Scientist: This site on a Burkholderia short-chain dehydrogenase sets arginines close to aspartates, beside a patch of proline and leucine. How does an antibody Fv satisfy both charges while covering the nonpolar surface?

The target is MNDQSPVWFISGASSGLGRALADAVLERGRRAVVTARRPDSLSDLTGRYGERALASPLDVTDPASIASAVEQARSRFGAIDVLVNGAGCGYLAAI

The starting Fv is VH: EVQLLESGGGLVQPGGSLRLSCAASGFTFSDHKMSWVRQAPGKGLELVSDILSKKYFFATYYSDSVKDRFTISRDDSKNTLYLQMNSLRAEDTAVYYCTVDINRTSTYWGQGTLVTVSS VL: DIQLTQSPSSLSASVGDRVTITCRASQSLDESTGNYLHWYQQKPGKAPKLLIYRTSNLQSGVPSRFSGSGSGTDFTLTISSLQPEDFATYYCQHLGSDDVTFGGGTKVEIK

The predicted pose of the binder on its target:
Amino acid sequence: MNDQSPVWFISGASSGLGRALADAVLERGRRAVVTARRPDSLSDLTGRYGERALASPLDVTDPASIASAVEQARSRFGAIDVLVNGAGCGYLAAI
Amino acid sequence: EVQLLESGGGLVQPGGSLRLSCAASGFTFSDHKMSWVRQAPGKGLELVSDILSKKYFFATYYSDSVKDRFTISRDDSKNTLYLQMNSLRAEDTAVYYCTVDINRTSTYWGQGTLVTVSS
Amino acid sequence: DIQLTQSPSSLSASVGDRVTITCRASQSLDESTGNYLHWYQQKPGKAPKLLIYRTSNLQSGVPSRFSGSGSGTDFTLTISSLQPEDFATYYCQHLGSDDVTFGGGTKVEIK
């Protein structure tokens, strides 16, 4: 595996702009944590892109959920290089 | 053949506790999101709680009406889903169904177990 | 939170009638992989039974007189020629990434 590809963290990845961005990022060979409250909805992304995609549960209104999703990202990929607020809130700025 | 068999329902006083179980067979239990759905007498269907598979970190959801009183859990080694119900109220009276999601659809349902909360 | 409103809440019909039940969502249910709006039939004393999944897909063993359609906020279950065994209550369900909700139900009764 090429560990040098950037790691994206995308909130609100189940639909809309967040999903479109997740698809584009992963198609270009980047690594991504893709999130939803029920991330089993993202199984097509993780199936398609394999180990480059991590589907993590995230409730953007819950600081403990945010901390957990960030820790899962760091545990899987070591770092987060790009944060994207696809859910349309400022909670990612506090990470 | 998929089978879901709920148990643990019964009559309980307000403030009491019950633990529901759902024994599952006929599919790979550990791969699937499991849910509890309830139906009060003469009323519609309401999601109570769901729990995702280990792949999704066993993430849980609780409806607002049961948050902090109910706890969903699963034991993948026993193919069993649980619902611990504490601080029960009259409005928790319902038939409780176990369901399994296949391809993001609540495809199979158990027969239900009746919980009656009455003084 | 997404709310599902079913219409009508009840109806009376005769065997052979065409029956249409609607489910309206408070916001779009569209996802890039489709809509996760499902229809269930429930008879008294029995568990719900899946009829239609993801808007329009007929579950195995369900008669072809049942069909579903819709997108966005408006979804329809149709029974093309009502049979005696179809008198039941019908529910829509949205099984979304961030919300799971049921409609209030539509009771179909014999006229």

Colleague: Any effect on binding I describe is estimated from modelled structures, with no experimental test behind it. Numbering is sequential along each chain; H: and L: mark the heavy and light chains, and unprefixed residues are the target's. Initially, H:Asp50 forms a salt bridge with Arg38, the CDR-H2 aromatics cover the surface around Pro39 and Pro57, and CDR-L3 hydrogen-bonds to the backbone of Arg37 and Arg38. Each variant is compared with its parent, the best design so far.

Scientist: How would you categorise H:p.Asp50Asn/L:p.Asp30Asn/L:p.Ser32Asp/L:p.Asp98Leu?

Colleague: Predicted to reduce affinity, so the parent stays. Neutral H:Asn50 loses the Arg38 salt bridge, and L:Leu98 gives up the hydrogen bond to Arg37. The Fv settles into a different pose, with both near Leu17. Losing those polar anchors may explain it, though no mutation is isolated.

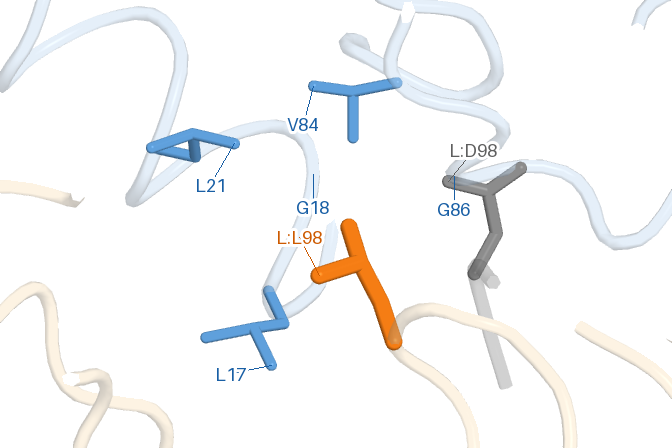
L:p.Asp98Leu near Leu17, Val84 and Gly86, with the old binder laid onto the new pose; old side chains are gray, new ones orange and target residues blue. Dashes in these pictures mark polar contacts in a single prediction; the discussion ignores those that don't recur across predictions.

Scientist: Does L:p.Leu95Arg make it bind better?

Colleague: Yes, predicted binding goes up, and this becomes the parent. The CDR-L3 leucine has no stable contact, while the arginine sits near the similarly charged Arg38. An unfavorable approach of H:Asp101 to Asp40 disappears, but so do CDR-L3's hydrogen bonds to the target backbone. These contacts don't readily explain the gain.

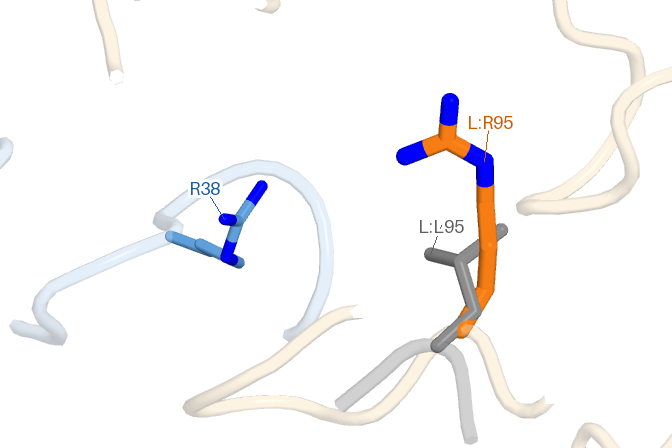
L:p.Leu95Arg with Arg38.

Scientist: Suppose we swap in H:p.Phe57Tyr/H:p.Thr105Ser/L:p.Ser97Ala. Is that an upgrade?

Colleague: No, a large predicted downgrade. H:Tyr57 keeps Pro57 and Gln72 but loses Leu54, perhaps because a hydroxyl suits that nonpolar neighbor poorly. H:Tyr61 loses a hydrogen bond to Arg37, although L:Ala97 gains a backbone one with Arg38. H:Ser105 stays off the target, and the blame can't be apportioned.

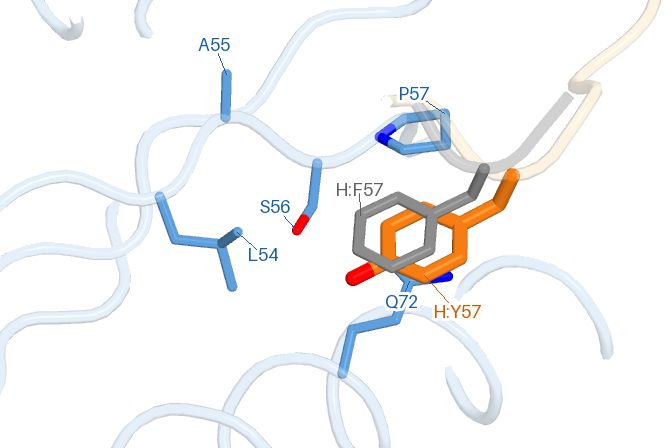
H:p.Phe57Tyr with Leu54, Pro57 and Gln72.

Scientist: Does L:p.Ser97Tyr improve recognition?

Colleague: No, predicted recognition worsens sharply. The serine lightly brushes Ser14, Arg38 and Ser41. Tyrosine rests against Ser41, while H:Arg104 loses that contact and L:Ser32 loses its hydrogen bond to Arg19. I infer that the ring disturbs neighboring loops.

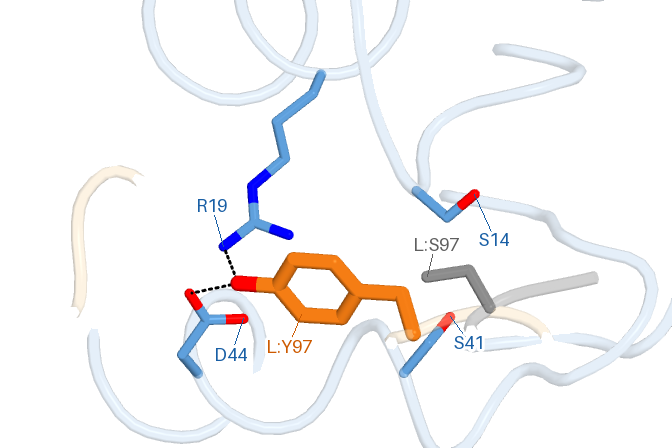
L:p.Ser97Tyr with Ser14, Arg19, Ser41 and Asp44.

Scientist: Where would you class H:p.Tyr56Leu/L:p.Gly96Arg/L:p.Ser97Val/L:p.Asp98Glu?

Colleague: As strongly affinity-reducing in the prediction. The mutations remove the ring covering Pro39, Asp40 and Ala55 and enlarge CDR-L3 residues that graze Arg38. No reliable binding geometry emerges, so the cause is unclear.

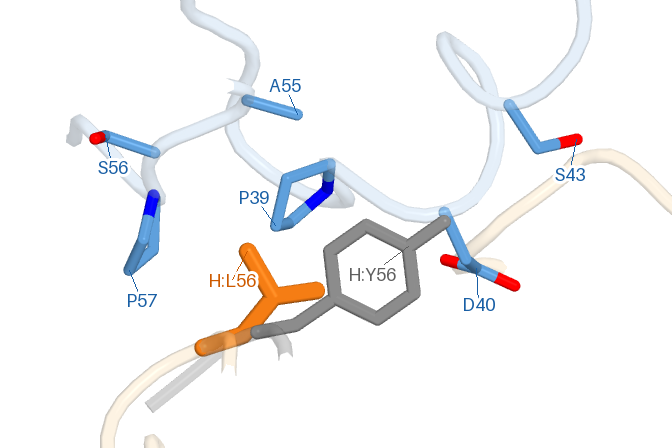
H:p.Tyr56Leu laid onto the parent's pose, with Pro39, Asp40 and Ala55.

Scientist: Is binding any better with L:p.Asp99Gln?

Colleague: No, it is predicted to bind worse. The aspartate only skims Arg38, and glutamine has no lasting contact. The H:Arg104 contact with Ser41 and the L:Ser32 bond to Arg19 also go. A negative charge near Arg38 may help even without a salt bridge.

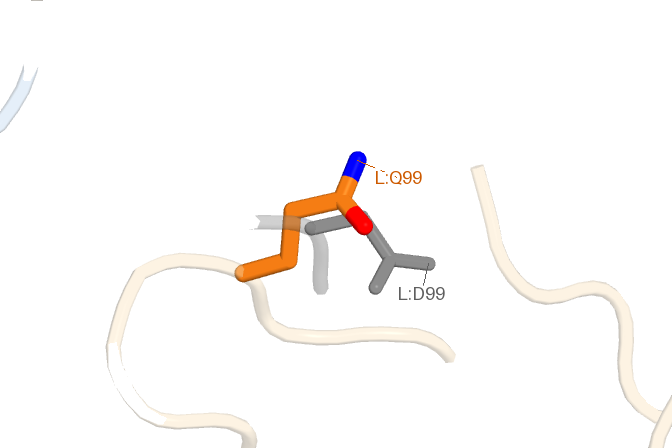
L:p.Asp99Gln, with the old binder laid onto the new pose and no target residue close enough to draw.

Scientist: Would L:p.Leu29Val be an upgrade?

Colleague: No, more of a wash in the prediction, so the parent stays. Neither side chain at this CDR-L1 position engages the target. H:Lys33 and L:Arg95 no longer sit near Arg38, but that brings no evident benefit.

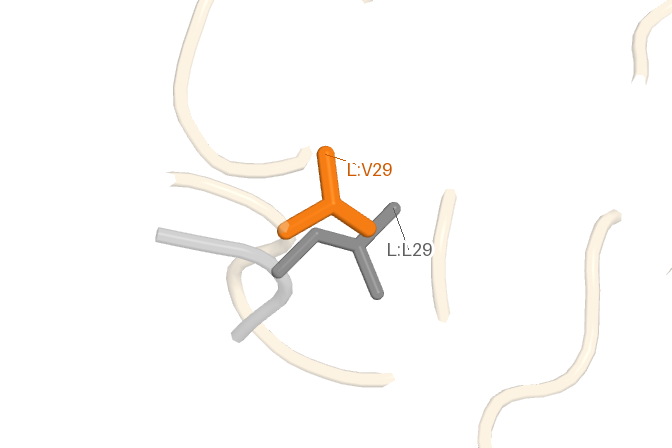
L:p.Leu29Val, with no target residue close enough to draw.

Scientist: Does H:p.Ala59Phe/H:p.Arg104Lys/L:p.Ser97Thr confer better recognition?

Colleague: No, computed recognition is much worse. In the parent, H:Ala59 lies against Pro57 and H:Arg104 against Ser41. The variant has no trustworthy placement. Extra bulk at H:59 or L:97 could interfere, but so could losing arginine's broad, hydrogen-bonding tip.

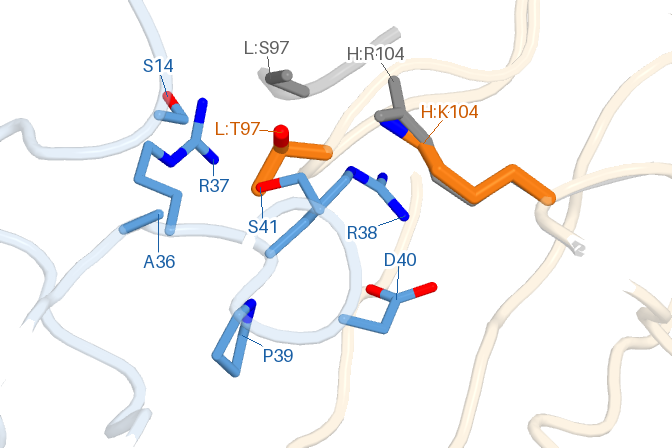
L:p.Ser97Thr and H:p.Arg104Lys laid onto the parent's pose, with Ser14, Arg38, Asp40 and Ser41.

Scientist: Which category fits H:p.Lys33Asn/H:p.Thr105Ser/H:p.Ser106Leu/L:p.Ser32Tyr?

Colleague: Affinity-enhancing, by prediction, and all of them carry forward. H:Lys33 forms a salt bridge with Asp40 but also sits near Arg38; asparagine hydrogen-bonds to Asp40 without that repulsion. L:Tyr32 replaces serine's hydrogen bond to Arg19 with packing, and aromatic rings generally suit arginine. L:Ser97 regains its backbone bond with Arg38, while H:Ser105 and H:Leu106 make no stable contact. The credit belongs to the set.

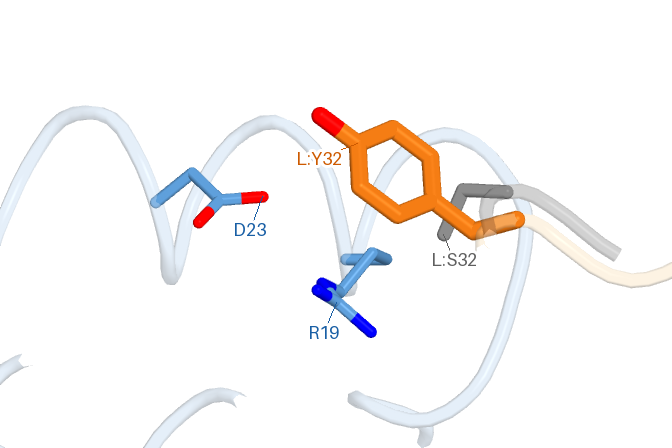
L:p.Ser32Tyr with Arg19 and Asp23.

Scientist: Does L:p.Asp30Asn strengthen binding?

Colleague: No, predicted binding stays about the same, and the parent is kept. Neither residue holds a contact with the target. H:Arg104 gains a salt bridge with Asp40, without a clear payoff.

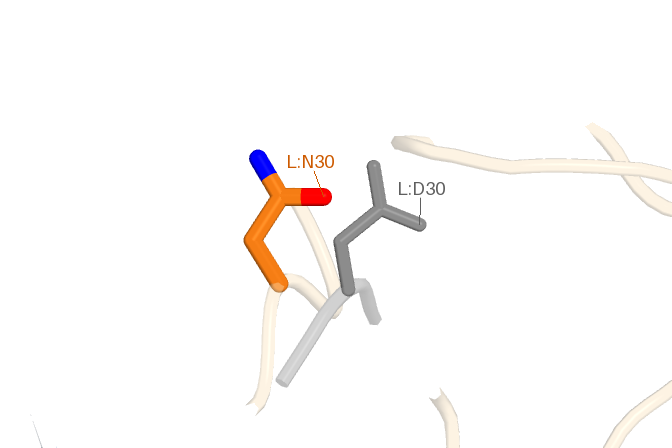
L:p.Asp30Asn, with no target residue near enough to show.

Scientist: Suppose we put in H:p.Ile102Glu/L:p.Asp30Asn/L:p.Tyr36Ile. An upgrade?

Colleague: Yes, a predicted upgrade, and the new parent. None of these positions contacts the target consistently, before or after. H:Arg104 now lies against Asp40, forming a salt bridge and a hydrogen bond to its backbone, while H:Asn33 lets go of it. I suspect an indirect effect on loop positioning. L:p.Asp30Asn alone yields that salt bridge with no gain, so the bridge is unlikely to be the whole explanation.

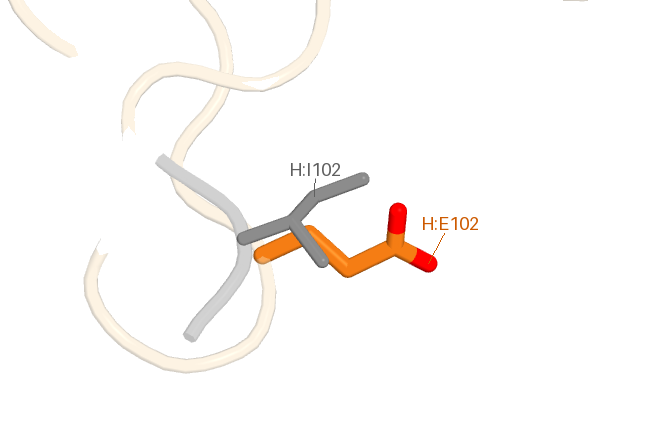
H:p.Ile102Glu, with no target residue close enough to draw.

Scientist: Is the target better recognised with H:p.Leu52Gly/H:p.Tyr56Leu/L:p.Asp99Glu/L:p.Val100Leu?

Colleague: No, predicted recognition falls steeply, and the model finds no convincing pose. H:Leu52 and H:Tyr56 both cover Pro39 in the parent, so shrinking them plausibly strips away nonpolar contact. The larger CDR-L3 side chains beside Arg38 could also contribute.

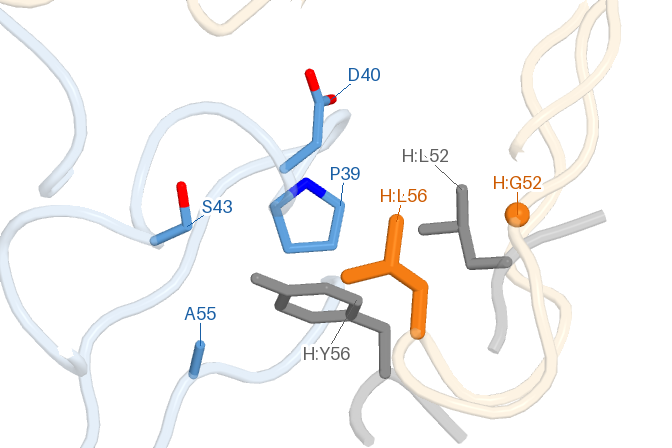
H:p.Tyr56Leu and H:p.Leu52Gly with Pro39, Asp40 and Ala55.

Scientist: How do you categorise L:p.Tyr32Asn/L:p.Ser97Asn/L:p.Val100Ala?

Colleague: Predicted to be affinity-reducing. L:Tyr32 lies along Arg19 and hydrogen-bonds to its backbone and to Asp23; asparagine keeps none of this. L:Ala100 loses valine's contact with Arg38. L:Asn97 retains serine's bonds to Ser14 and Arg38 and adds Ser15, but that apparently doesn't compensate.

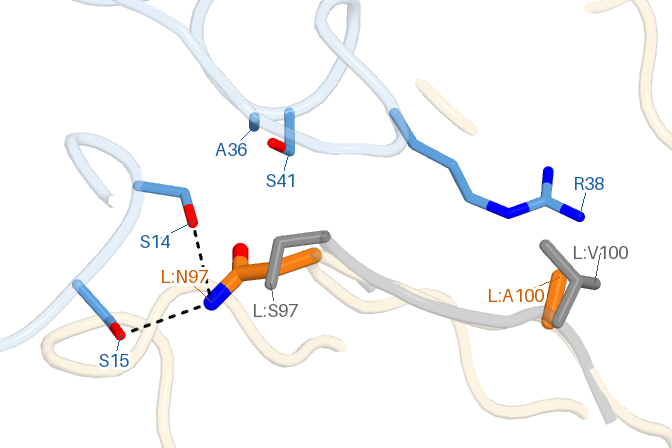
L:p.Ser97Asn and L:p.Val100Ala with Ser14, Ser15 and Arg38.

Scientist: Does H:p.Tyr56Met/L:p.Gly34Thr/L:p.Asp99Leu bind better?

Colleague: No, it is expected to bind far worse. H:Met56 still reaches Pro39 and Asp40 but misses Ala55. L:Thr34 loses glycine's slight contact with Ser41, and L:Leu99 removes a negative charge beside Arg38. L:Tyr32 also loses its hydrogen bonds, perhaps because replacing glycine reshapes CDR-L1. Any of these could matter.

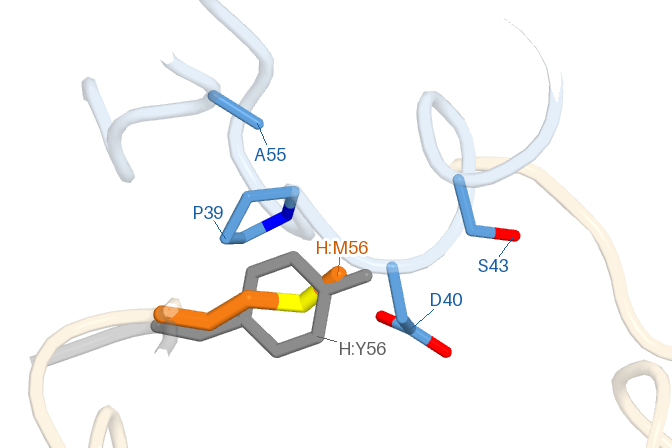
H:p.Tyr56Met with Pro39, Asp40 and Ala55.

Scientist: What if we swap in L:p.Ser97Arg?

Colleague: That is a predicted downgrade. Arginine lies against Ser14 and Ser15 and hydrogen-bonds to the latter, but gives up serine's bonds to Ser14 and the Arg38 backbone. L:Tyr32 loses its bonds to Arg19 and Asp23. As with tyrosine here, a large side chain seems to unsettle its neighbors.

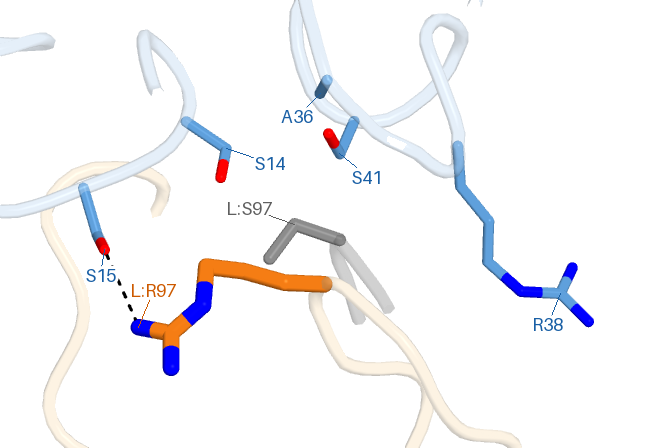
L:p.Ser97Arg with Ser14, Ser15 and Arg38.

Scientist: Does H:p.Leu52Tyr/H:p.Phe57Trp/L:p.Tyr32Trp/L:p.Val100Thr improve recognition?

Colleague: No, modelled recognition is far poorer. H:Tyr52 adds a hydrogen bond to Asp40, but H:Arg104 loses its bond to that residue's backbone. H:Trp57 loses contact with Ser56, L:Trp32 stays against Arg19 without tyrosine's hydrogen bonds, and L:Thr100 only grazes Arg38. The larger rings may spoil the fit, though none is isolated.

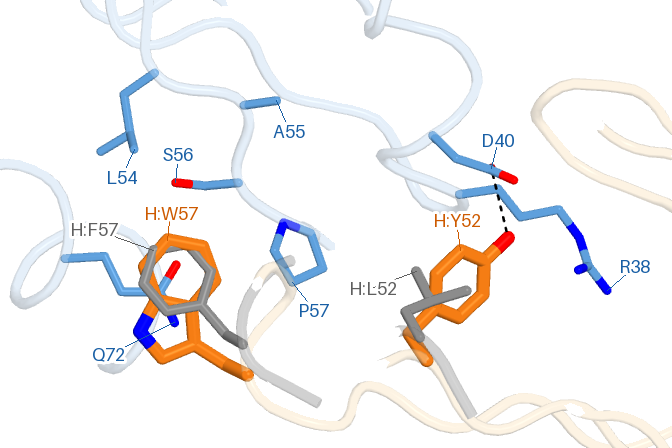
H:p.Phe57Trp and H:p.Leu52Tyr with Arg38, Asp40, Leu54, Pro57 and Gln72.

Scientist: Which design comes out best overall?

Colleague: The one carrying H:p.Lys33Asn/H:p.Ile102Glu/H:p.Thr105Ser/H:p.Ser106Leu and L:p.Asp30Asn/L:p.Ser32Tyr/L:p.Tyr36Ile/L:p.Leu95Arg. It is predicted to bind far better than the start, with a confidently modelled interface. Here L:Arg95 also forms a salt bridge with Asp40, while remaining near Arg38.

Its sequence is VH: EVQLLESGGGLVQPGGSLRLSCAASGFTFSDHNMSWVRQAPGKGLELVSDILSKKYFFATYYSDSVKDRFTISRDDSKNTLYLQMNSLRAEDTAVYYCTVDENRSLTYWGQGTLVTVSS VL: DIQLTQSPSSLSASVGDRVTITCRASQSLNEYTGNILHWYQQKPGKAPKLLIYRTSNLQSGVPSRFSGSGSGTDFTLTISSLQPEDFATYYCQHRGSDDVTFGGGTKVEIK

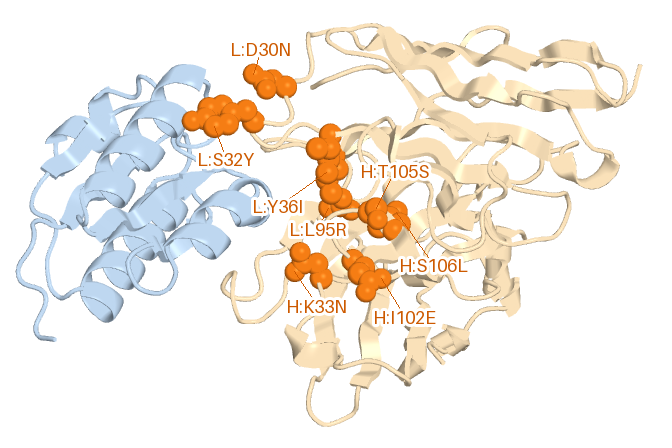
The whole final complex, with the target pale blue, the binder pale orange and side chains that differ from the start as orange spheres.

Scientist: So what does this target want from a binder?

Colleague: The predictions favor pairing each charge with its own partner: H:Asp50 for Arg38, and H:Arg104 and L:Arg95 for Asp40. They favor nonpolar and aromatic cover from Pro39 to Pro57, supplied by H:Leu52, H:Tyr56, H:Phe57 and a small H:Ala59, with H:Tyr61 against Arg37 and Arg38. At L:32, tyrosine offers both a ring for Arg19 and hydrogen bonding to Asp23. In CDR-L3, they favor a small serine at L:97, aspartates at L:98 and L:99, and valine at L:100, keeping the loop close to Arg37 and Arg38.

The clearest things to avoid, because they are predicted to hurt as single mutations, are bulky side chains at L:97 and neutralising L:Asp99 with glutamine. Replacing the CDR-H2 aromatics or H:Asp50 also looks unfavorable, though that evidence comes only from combined mutations.